# Design review: a minibinder for an NPC2 homolog-like protein

The target was the NPC2 homolog-like protein from Endopterygota.

Target sequence: MLYKVAILLLFVACAYGYEDCGSKDGSVVSVTIANCDNDKKCVLKRNTNVSIEIAFTTNADSDTLTAVVHGVVLGVPLPFNLPNPDGCKDSGVSCPLRAGQSYTYKTSLPVLSSYPKVTVDVQWELKDKEGNDVVCILIPSQIK

Starting binder: GEELSEEEEEELEKKYGKAIEEAIEKSKKGEVDLFAALLNIALEAHKEGLPYKELFKKYLKNQ

Folding the sequences together gives this model.
Amino acid sequence: MLYKVAILLLFVACAYGYEDCGSKDGSVVSVTIANCDNDKKCVLKRNTNVSIEIAFTTNADSDTLTAVVHGVVLGVPLPFNLPNPDGCKDSGVSCPLRAGQSYTYKTSLPVLSSYPKVTVDVQWELKDKEGNDVVCILIPSQIK
Amino acid sequence: GEELSEEEEEELEKKYGKAIEEAIEKSKKGEVDLFAALLNIALEAHKEGLPYKELFKKYLKNQ
Repeated sequence: MLYKVAILLLFVACAYGYEDCGSKDGSVVSVTIANCDNDKKCVLKRNTNVSIEIAFTTNADSDTLTAVVHGVVLGVPLPFNLPNPDGCKDSGVSCPLRAGQSYTYKTSLPVLSSYPKVTVDVQWELKDKEGNDVVCILIPSQIK
Repeated sequence: GEELSEEEEEELEKKYGKAIEEAIEKSKKGEVDLFAALLNIALEAHKEGLPYKELFKKYLKNQ
């Protein structure tokens, strides 16, 4: 009986081709990325915006939620400057966050024409007021 | 391939450290896209055989 529940949770996580990279003050429930439907490597097409949705729960209260994104290339995390790093604004998340509650964070990542065609792991963090990761995910991707 | 000497490595670290700092400052002014600028620096440093991971960690610690 416990076996069936564990298998279902694992299938949901594997279906979106992401890794948890250190979610401490929360847990990731699911990740949905537009244009990544049938591949372990997400295709990020230049001159487009890529929509992302992250469903998660929190373990701690927080008045704030800050999005921080890096592109990991050649083992080096390089920062992206997000247009909107405020996870409480225009994101589908109403702050404050309350421990034990579930939220769905939604936003877009612009993929600029100036980006080279490279393999990149997209590291997406949602940080609480203490600077701890409520969410940390790593999304294997290819810029095209 | 030969490894970089300690002197060569130090010179490249100064070169690329300065390039990283300049990219950060230009990005704050809206003159460059930070990710694209840093990626080009990383690719160049990699081609020259510089152990670039610690260099980037040092200069991007607060980013």

All structures were modeled, so every binding effect described is a prediction, not a measurement.

## 1. Position 21

Changing glutamate 21 to lysine, in the binder's first helix, strengthened predicted binding, and this variant became the working design. Neither residue held a steady contact with the target. Elsewhere, binder Leu43 gained packing against target Val118, while binder Tyr52 lost its hydrogen bond to the backbone of target Leu74. These shifts did not clearly explain the gain.

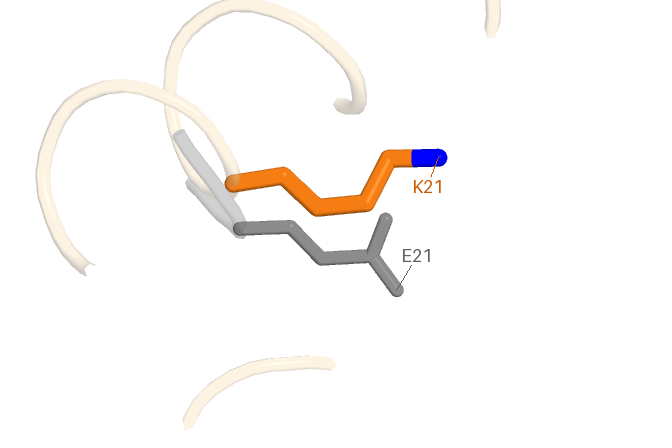
Glutamate 21 (gray, old) to lysine (orange, new), with no target residue (blue elsewhere) near enough to draw. Dashes in these pictures mark polar contacts in a single prediction; the description keeps to bonds found in a majority of the models.

## 2. Position 60

The substitution of leucine 60 to alanine, in helix 3, ranked lower. Leucine had rested against target Pro79, which alanine's methyl group was probably too short to reach. Binder Leu38 also lost its packing with target Leu78.

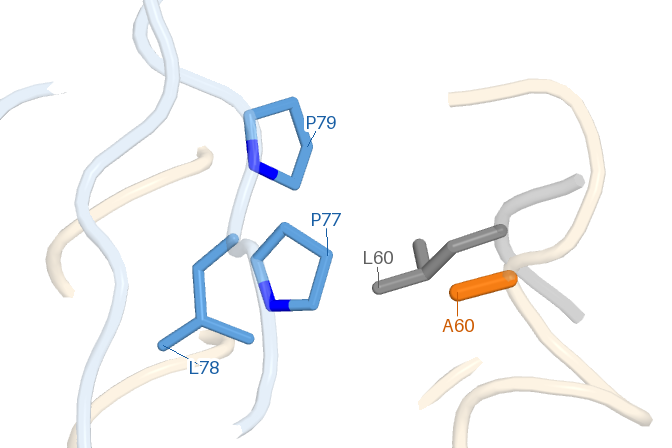
Leucine 60 to alanine, beside target Pro77, Leu78 and Pro79.

## 3. Positions 39 and 42

With leucine 39 to methionine and alanine 42 to lysine, both in helix 2, predicted affinity fell sharply. Methionine kept leucine's partners, but lysine brought a charge close to the target's nonpolar Val73 and Leu74. Binder Phe35, Leu43 and His46 all lost contacts. The lysine was a plausible cause, though it was never tested alone.

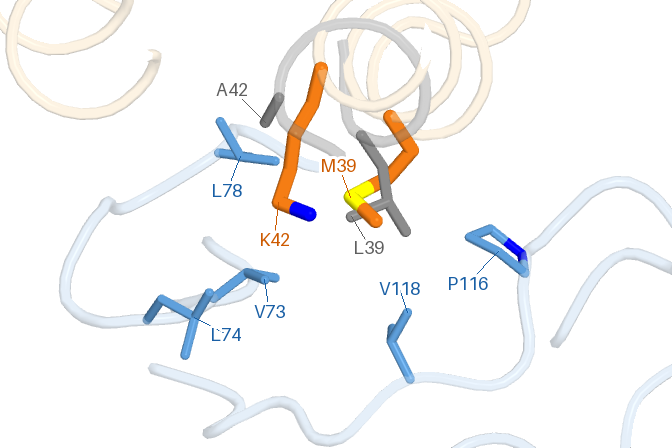
Leucine 39 to methionine and alanine 42 to lysine, near target Val73, Leu74 and Leu78.

## 4. Positions 24, 42 and 54

A variant combining isoleucine 24 to leucine, alanine 42 to valine and glutamate 54 to aspartate ranked higher, and all three were carried forward. Where alanine had only grazed target Leu74, valine packed against both it and Leu78. Positions 24 and 54, in helices 1 and 3, made no lasting target contact. Better hydrophobic filling at 42 was therefore a likely, but unproven, explanation.

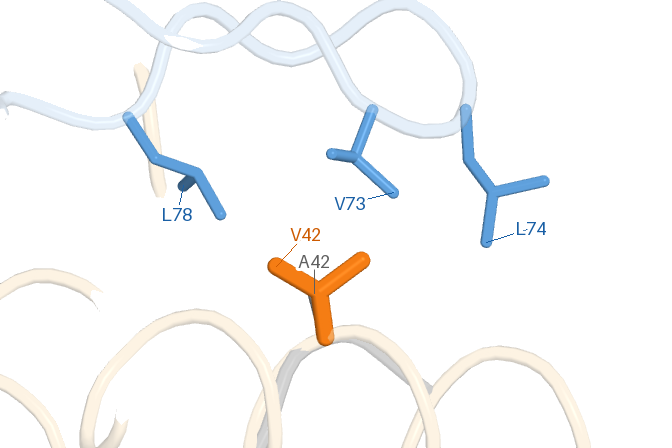
Alanine 42 to valine, with target Val73, Leu74 and Leu78.

## 5. Positions 9, 39 and 42

Together, glutamate 9 to lysine, leucine 39 to alanine and valine 42 to alanine left predicted binding about the same and were not kept. Position 9, in helix 1, lay outside the interface. The alanines gave up packing with target Val73, Leu74, Leu78 and Val118. Possibly in compensation, binder Phe35 reached target Val73 and Ile143, and binder Ala36 reached target Ser114.

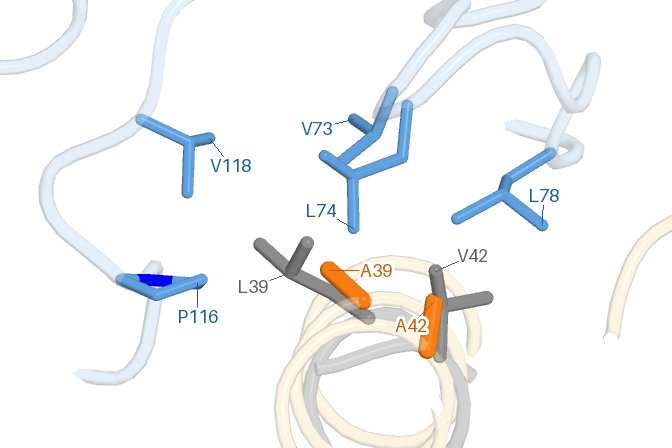
Leucine 39 and valine 42 to alanine, near target Leu74, Leu78 and Pro116.

## 6. Position 36

The predicted effect of alanine 36 to valine, in helix 2, was neutral, so alanine stayed. Either residue lay against target Tyr115. The extra bulk found no new partner, and binder Asp33 and Leu43 shed contacts at no evident cost.

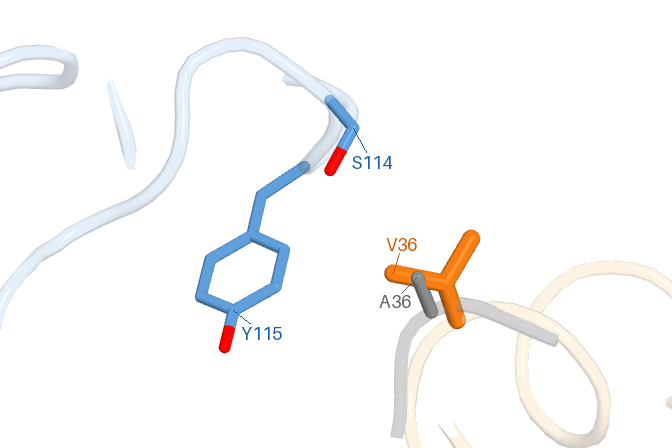
Alanine 36 to valine, beside target Ser114 and Tyr115.

## 7. Position 38

Predicted binding was weaker with leucine 38 to glycine. Leucine had covered target Leu78 and Pro79, whereas glycine only brushed Leu78, and binder Leu60 also left target Pro79. Besides removing nonpolar surface, the flexible glycine may have loosened helix 2.

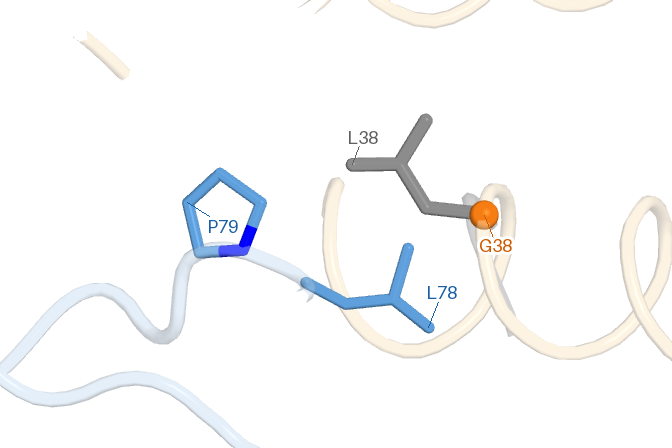
Leucine 38 to glycine, with target Leu78 and Pro79.

## 8. Positions 42 and 60

Pairing valine 42 to proline with leucine 60 to phenylalanine gave a variant far inferior by the score. Proline met target Val76 instead of Leu74 and Leu78, while phenylalanine stayed on target Pro79. Lacking a backbone amide hydrogen, proline may have distorted helix 2, where binder Leu38 and Leu43 also lost contacts. The phenylalanine's share could not be separated.

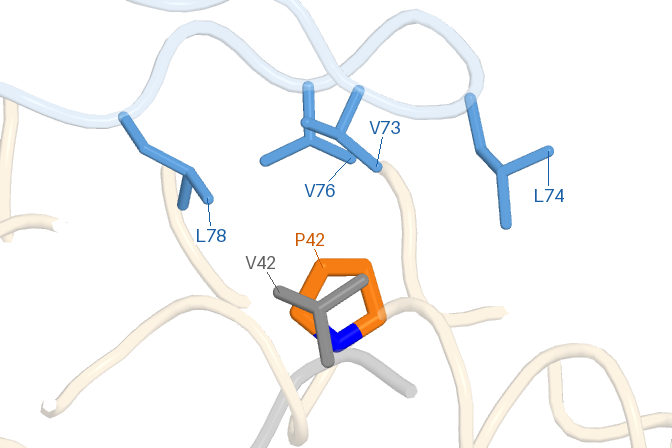
Valine 42 to proline, among target Val73, Leu74, Val76 and Leu78.

## 9. Position 31

Switching glutamate 31 to lysine made little difference to the ranking and was not adopted. This loop position had no steady target partner with either charge. The hydrogen bond from binder Asp33 to target Tyr115 disappeared, suggesting that it contributed little.

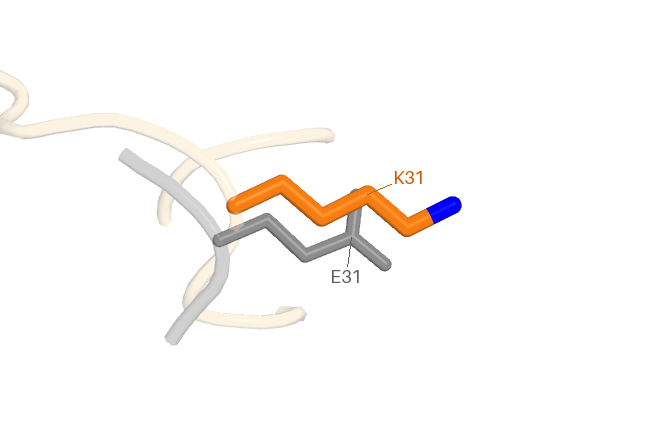
Glutamate 31 to lysine, with no target residue close enough to show.

## 10. Position 39

Predicted affinity fell with leucine 39 to tryptophan. The ring exchanged target Leu78 for Leu74, while binder Asp33, Ala36 and Leu43 lost interactions with target Tyr115 or Pro116. Its bulk may have pushed these neighbors away from that target loop.

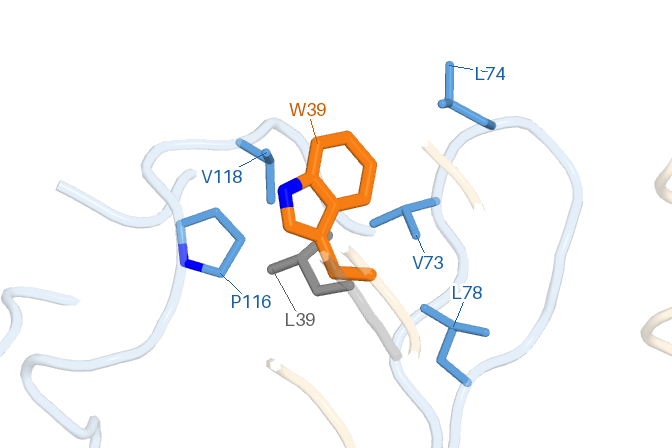
Leucine 39 to tryptophan, among target Val73, Leu74, Leu78, Pro116 and Val118.

## 11. Position 63

At the binder's C-terminus, glutamine 63 to leucine ranked level with the working design and was set aside. Both residues touched target Pro79 and hydrogen-bonded to target His70 through their own backbone, an interaction that needed no polar side chain.

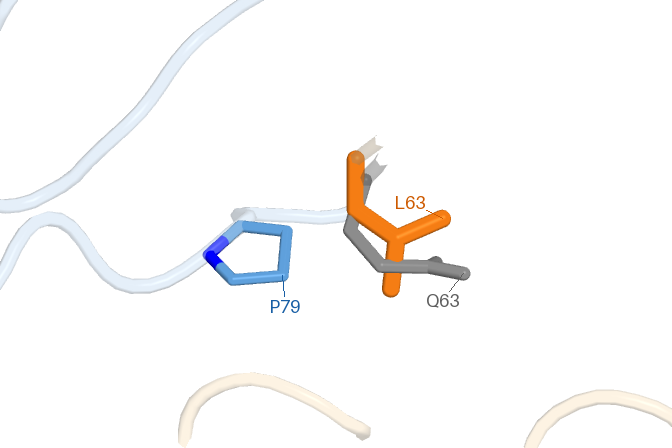
Glutamine 63 to leucine, beside target Pro79.

## 12. Position 38

The change of leucine 38 to phenylalanine had a strongly negative predicted effect. The ring still contacted target Leu78 and Pro79, although binder Gln63 detached from target His70 and Pro79. A rigid aromatic group may have fitted poorly here, but the contacts did not account for so large a loss.

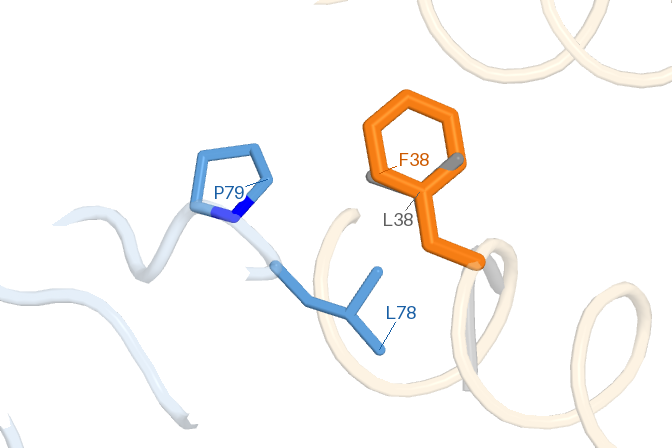
Leucine 38 to phenylalanine, with target Leu78 and Pro79.

## 13. Positions 35, 39 and 53

The combination of phenylalanine 35 to alanine, leucine 39 to tryptophan and lysine 53 to methionine ranked far lower. In helix 2, position 35 lost target Gly71, Leu78 and Tyr115, retaining only Phe80. Tryptophan spread to target Tyr115, Val120 and Ile143, and methionine, in helix 3, settled against target Gly75 and Val76. Tryptophan alone had cost less, so removing the Phe35 ring plausibly deepened the loss, though methionine could not be excluded.

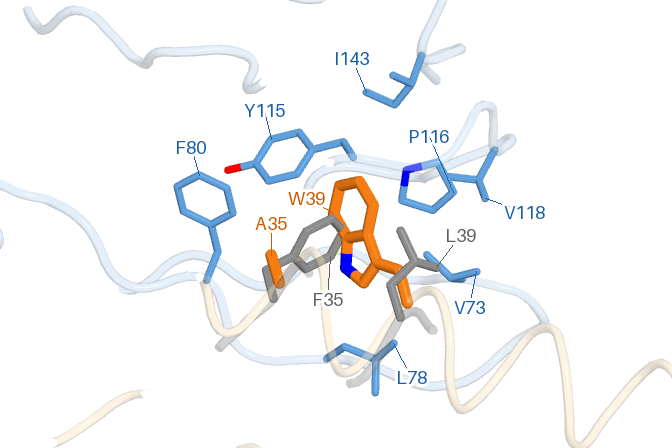
Phenylalanine 35 to alanine and leucine 39 to tryptophan, near target Leu78, Phe80 and Tyr115.

## 14. Position 35

Changing phenylalanine 35 to tyrosine weakened predicted binding. The contacts with target Gly71, Leu78, Phe80 and Tyr115 were unchanged and offered no explanation. Burying a polar hydroxyl in this largely hydrophobic pocket may have been the cost.

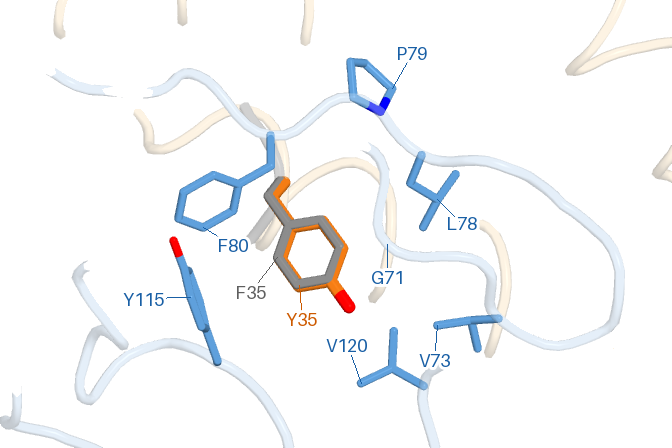
Phenylalanine 35 to tyrosine, among target Gly71, Leu78, Phe80 and Tyr115.

## 15. Positions 27, 33 and 34

Predicted affinity fell steeply with serine 27 to leucine, aspartate 33 to leucine and leucine 34 to histidine. In helix 1, position 27 traded a hydrogen bond to target Asn81 for packing there and at Pro79. Loop position 33 lost target Leu112 and Tyr115, and the more polar residue at 34, in helix 2, moved from target Pro79 to Asn81. Any of these could have contributed.

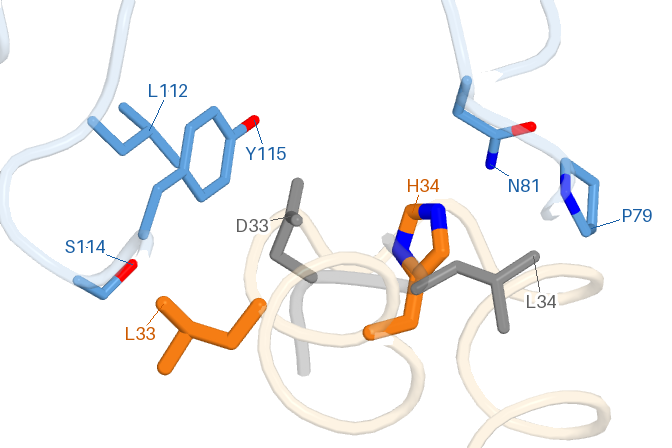
Aspartate 33 to leucine and leucine 34 to histidine, near target Pro79, Asn81 and Tyr115.

## 16. Position 40

Predicted binding held steady with asparagine 40 to threonine, in helix 2, and the working design stood. Asparagine had only skimmed target Pro116 and threonine made no stable contact, consistent with a peripheral position.

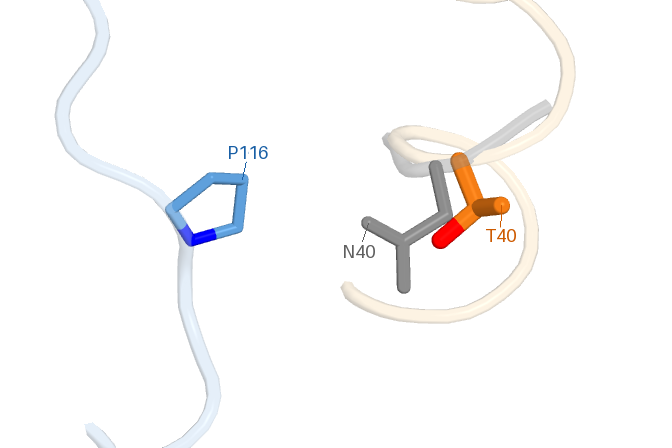
Asparagine 40 to threonine, near target Pro116.

## 17. Positions 27 and 46

A variant with serine 27 to alanine and histidine 46 to lysine was comparable by the score and was not retained. Alanine gave up the hydrogen bond to target Asn81. In helix 2, lysine preserved histidine's contact with target Leu74, presumably through its aliphatic stem.

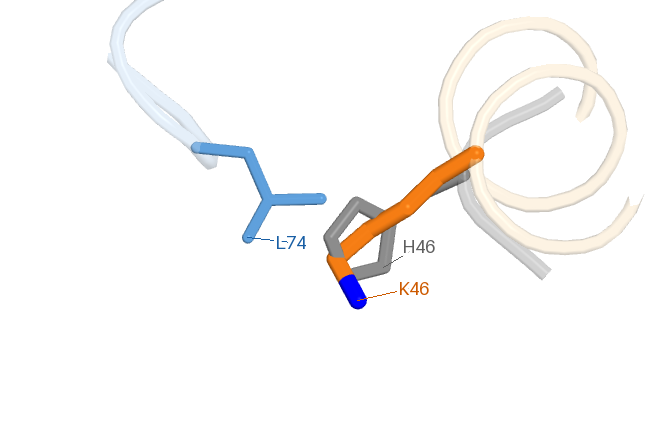
Histidine 46 to lysine, beside target Leu74.

## 18. Positions 39 and 50

Combining leucine 39 to alanine with leucine 50 to phenylalanine raised predicted affinity, and both were kept. Alanine retained only target Pro116, but binder Phe35 gained target Val73, Val120 and Ile143. As in variant 5, a smaller neighbor seemed to let the ring sit deeper. Loop position 50 had no steady target contact before or after, but might have affected the binder's fold, so neither substitution earned sole credit.

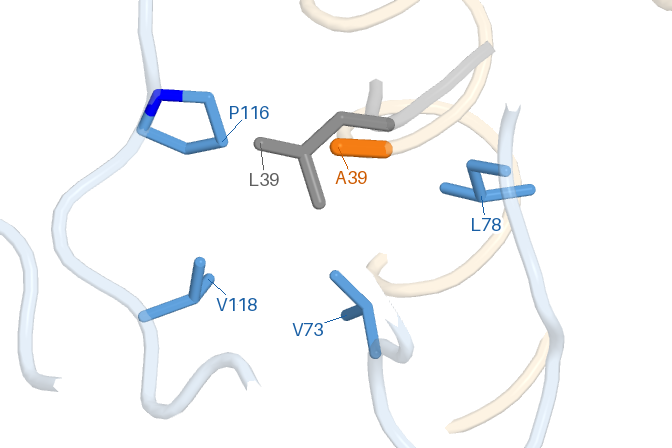
Leucine 39 to alanine, with target Val73, Leu78, Pro116 and Val118.

## The resulting design and the target's preferences

Variant 18 was the best overall, ranking far above the start with a confidently predicted interface. It carried Lys21, Leu24, Ala39, Val42, Phe50 and Asp54.

Final binder: GEELSEEEEEELEKKYGKAIKEALEKSKKGEVDLFAALANIVLEAHKEGFPYKDLFKKYLKNQ

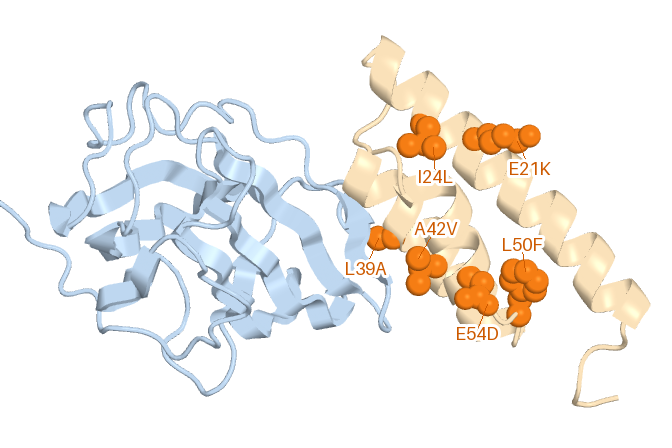
The final complex, with the target pale blue, the binder pale orange and substituted side chains as orange spheres.

The predictions favored a closely fitted hydrophobic face on helix 2, set against the target's Gly71 to Phe80 stretch and its Tyr115 and Pro116. On the binder, that meant phenylalanine at 35, leucine at 38 and, in combination with other substitutions, alanine at 39 and valine at 42. Binder Leu34, Ala36, Leu43, Tyr52 and Phe56 extended this face. Leucine outranked alanine at 60, although its target contact was absent from the final model. Binder positions 31, 40 and 63 tolerated the changes tried, and the hydrogen bonds from binder Ser27 and Asp33 appeared dispensable.

The predictions disfavored tyrosine at 35, glycine or phenylalanine at 38, and tryptophan at 39. Combined substitutions also argued, less directly, against alanine at 35, lysine or proline at 42, and changing 27, 33 and 34 together. Nonpolar side chains of fitting size and shape appeared to matter more than added bulk.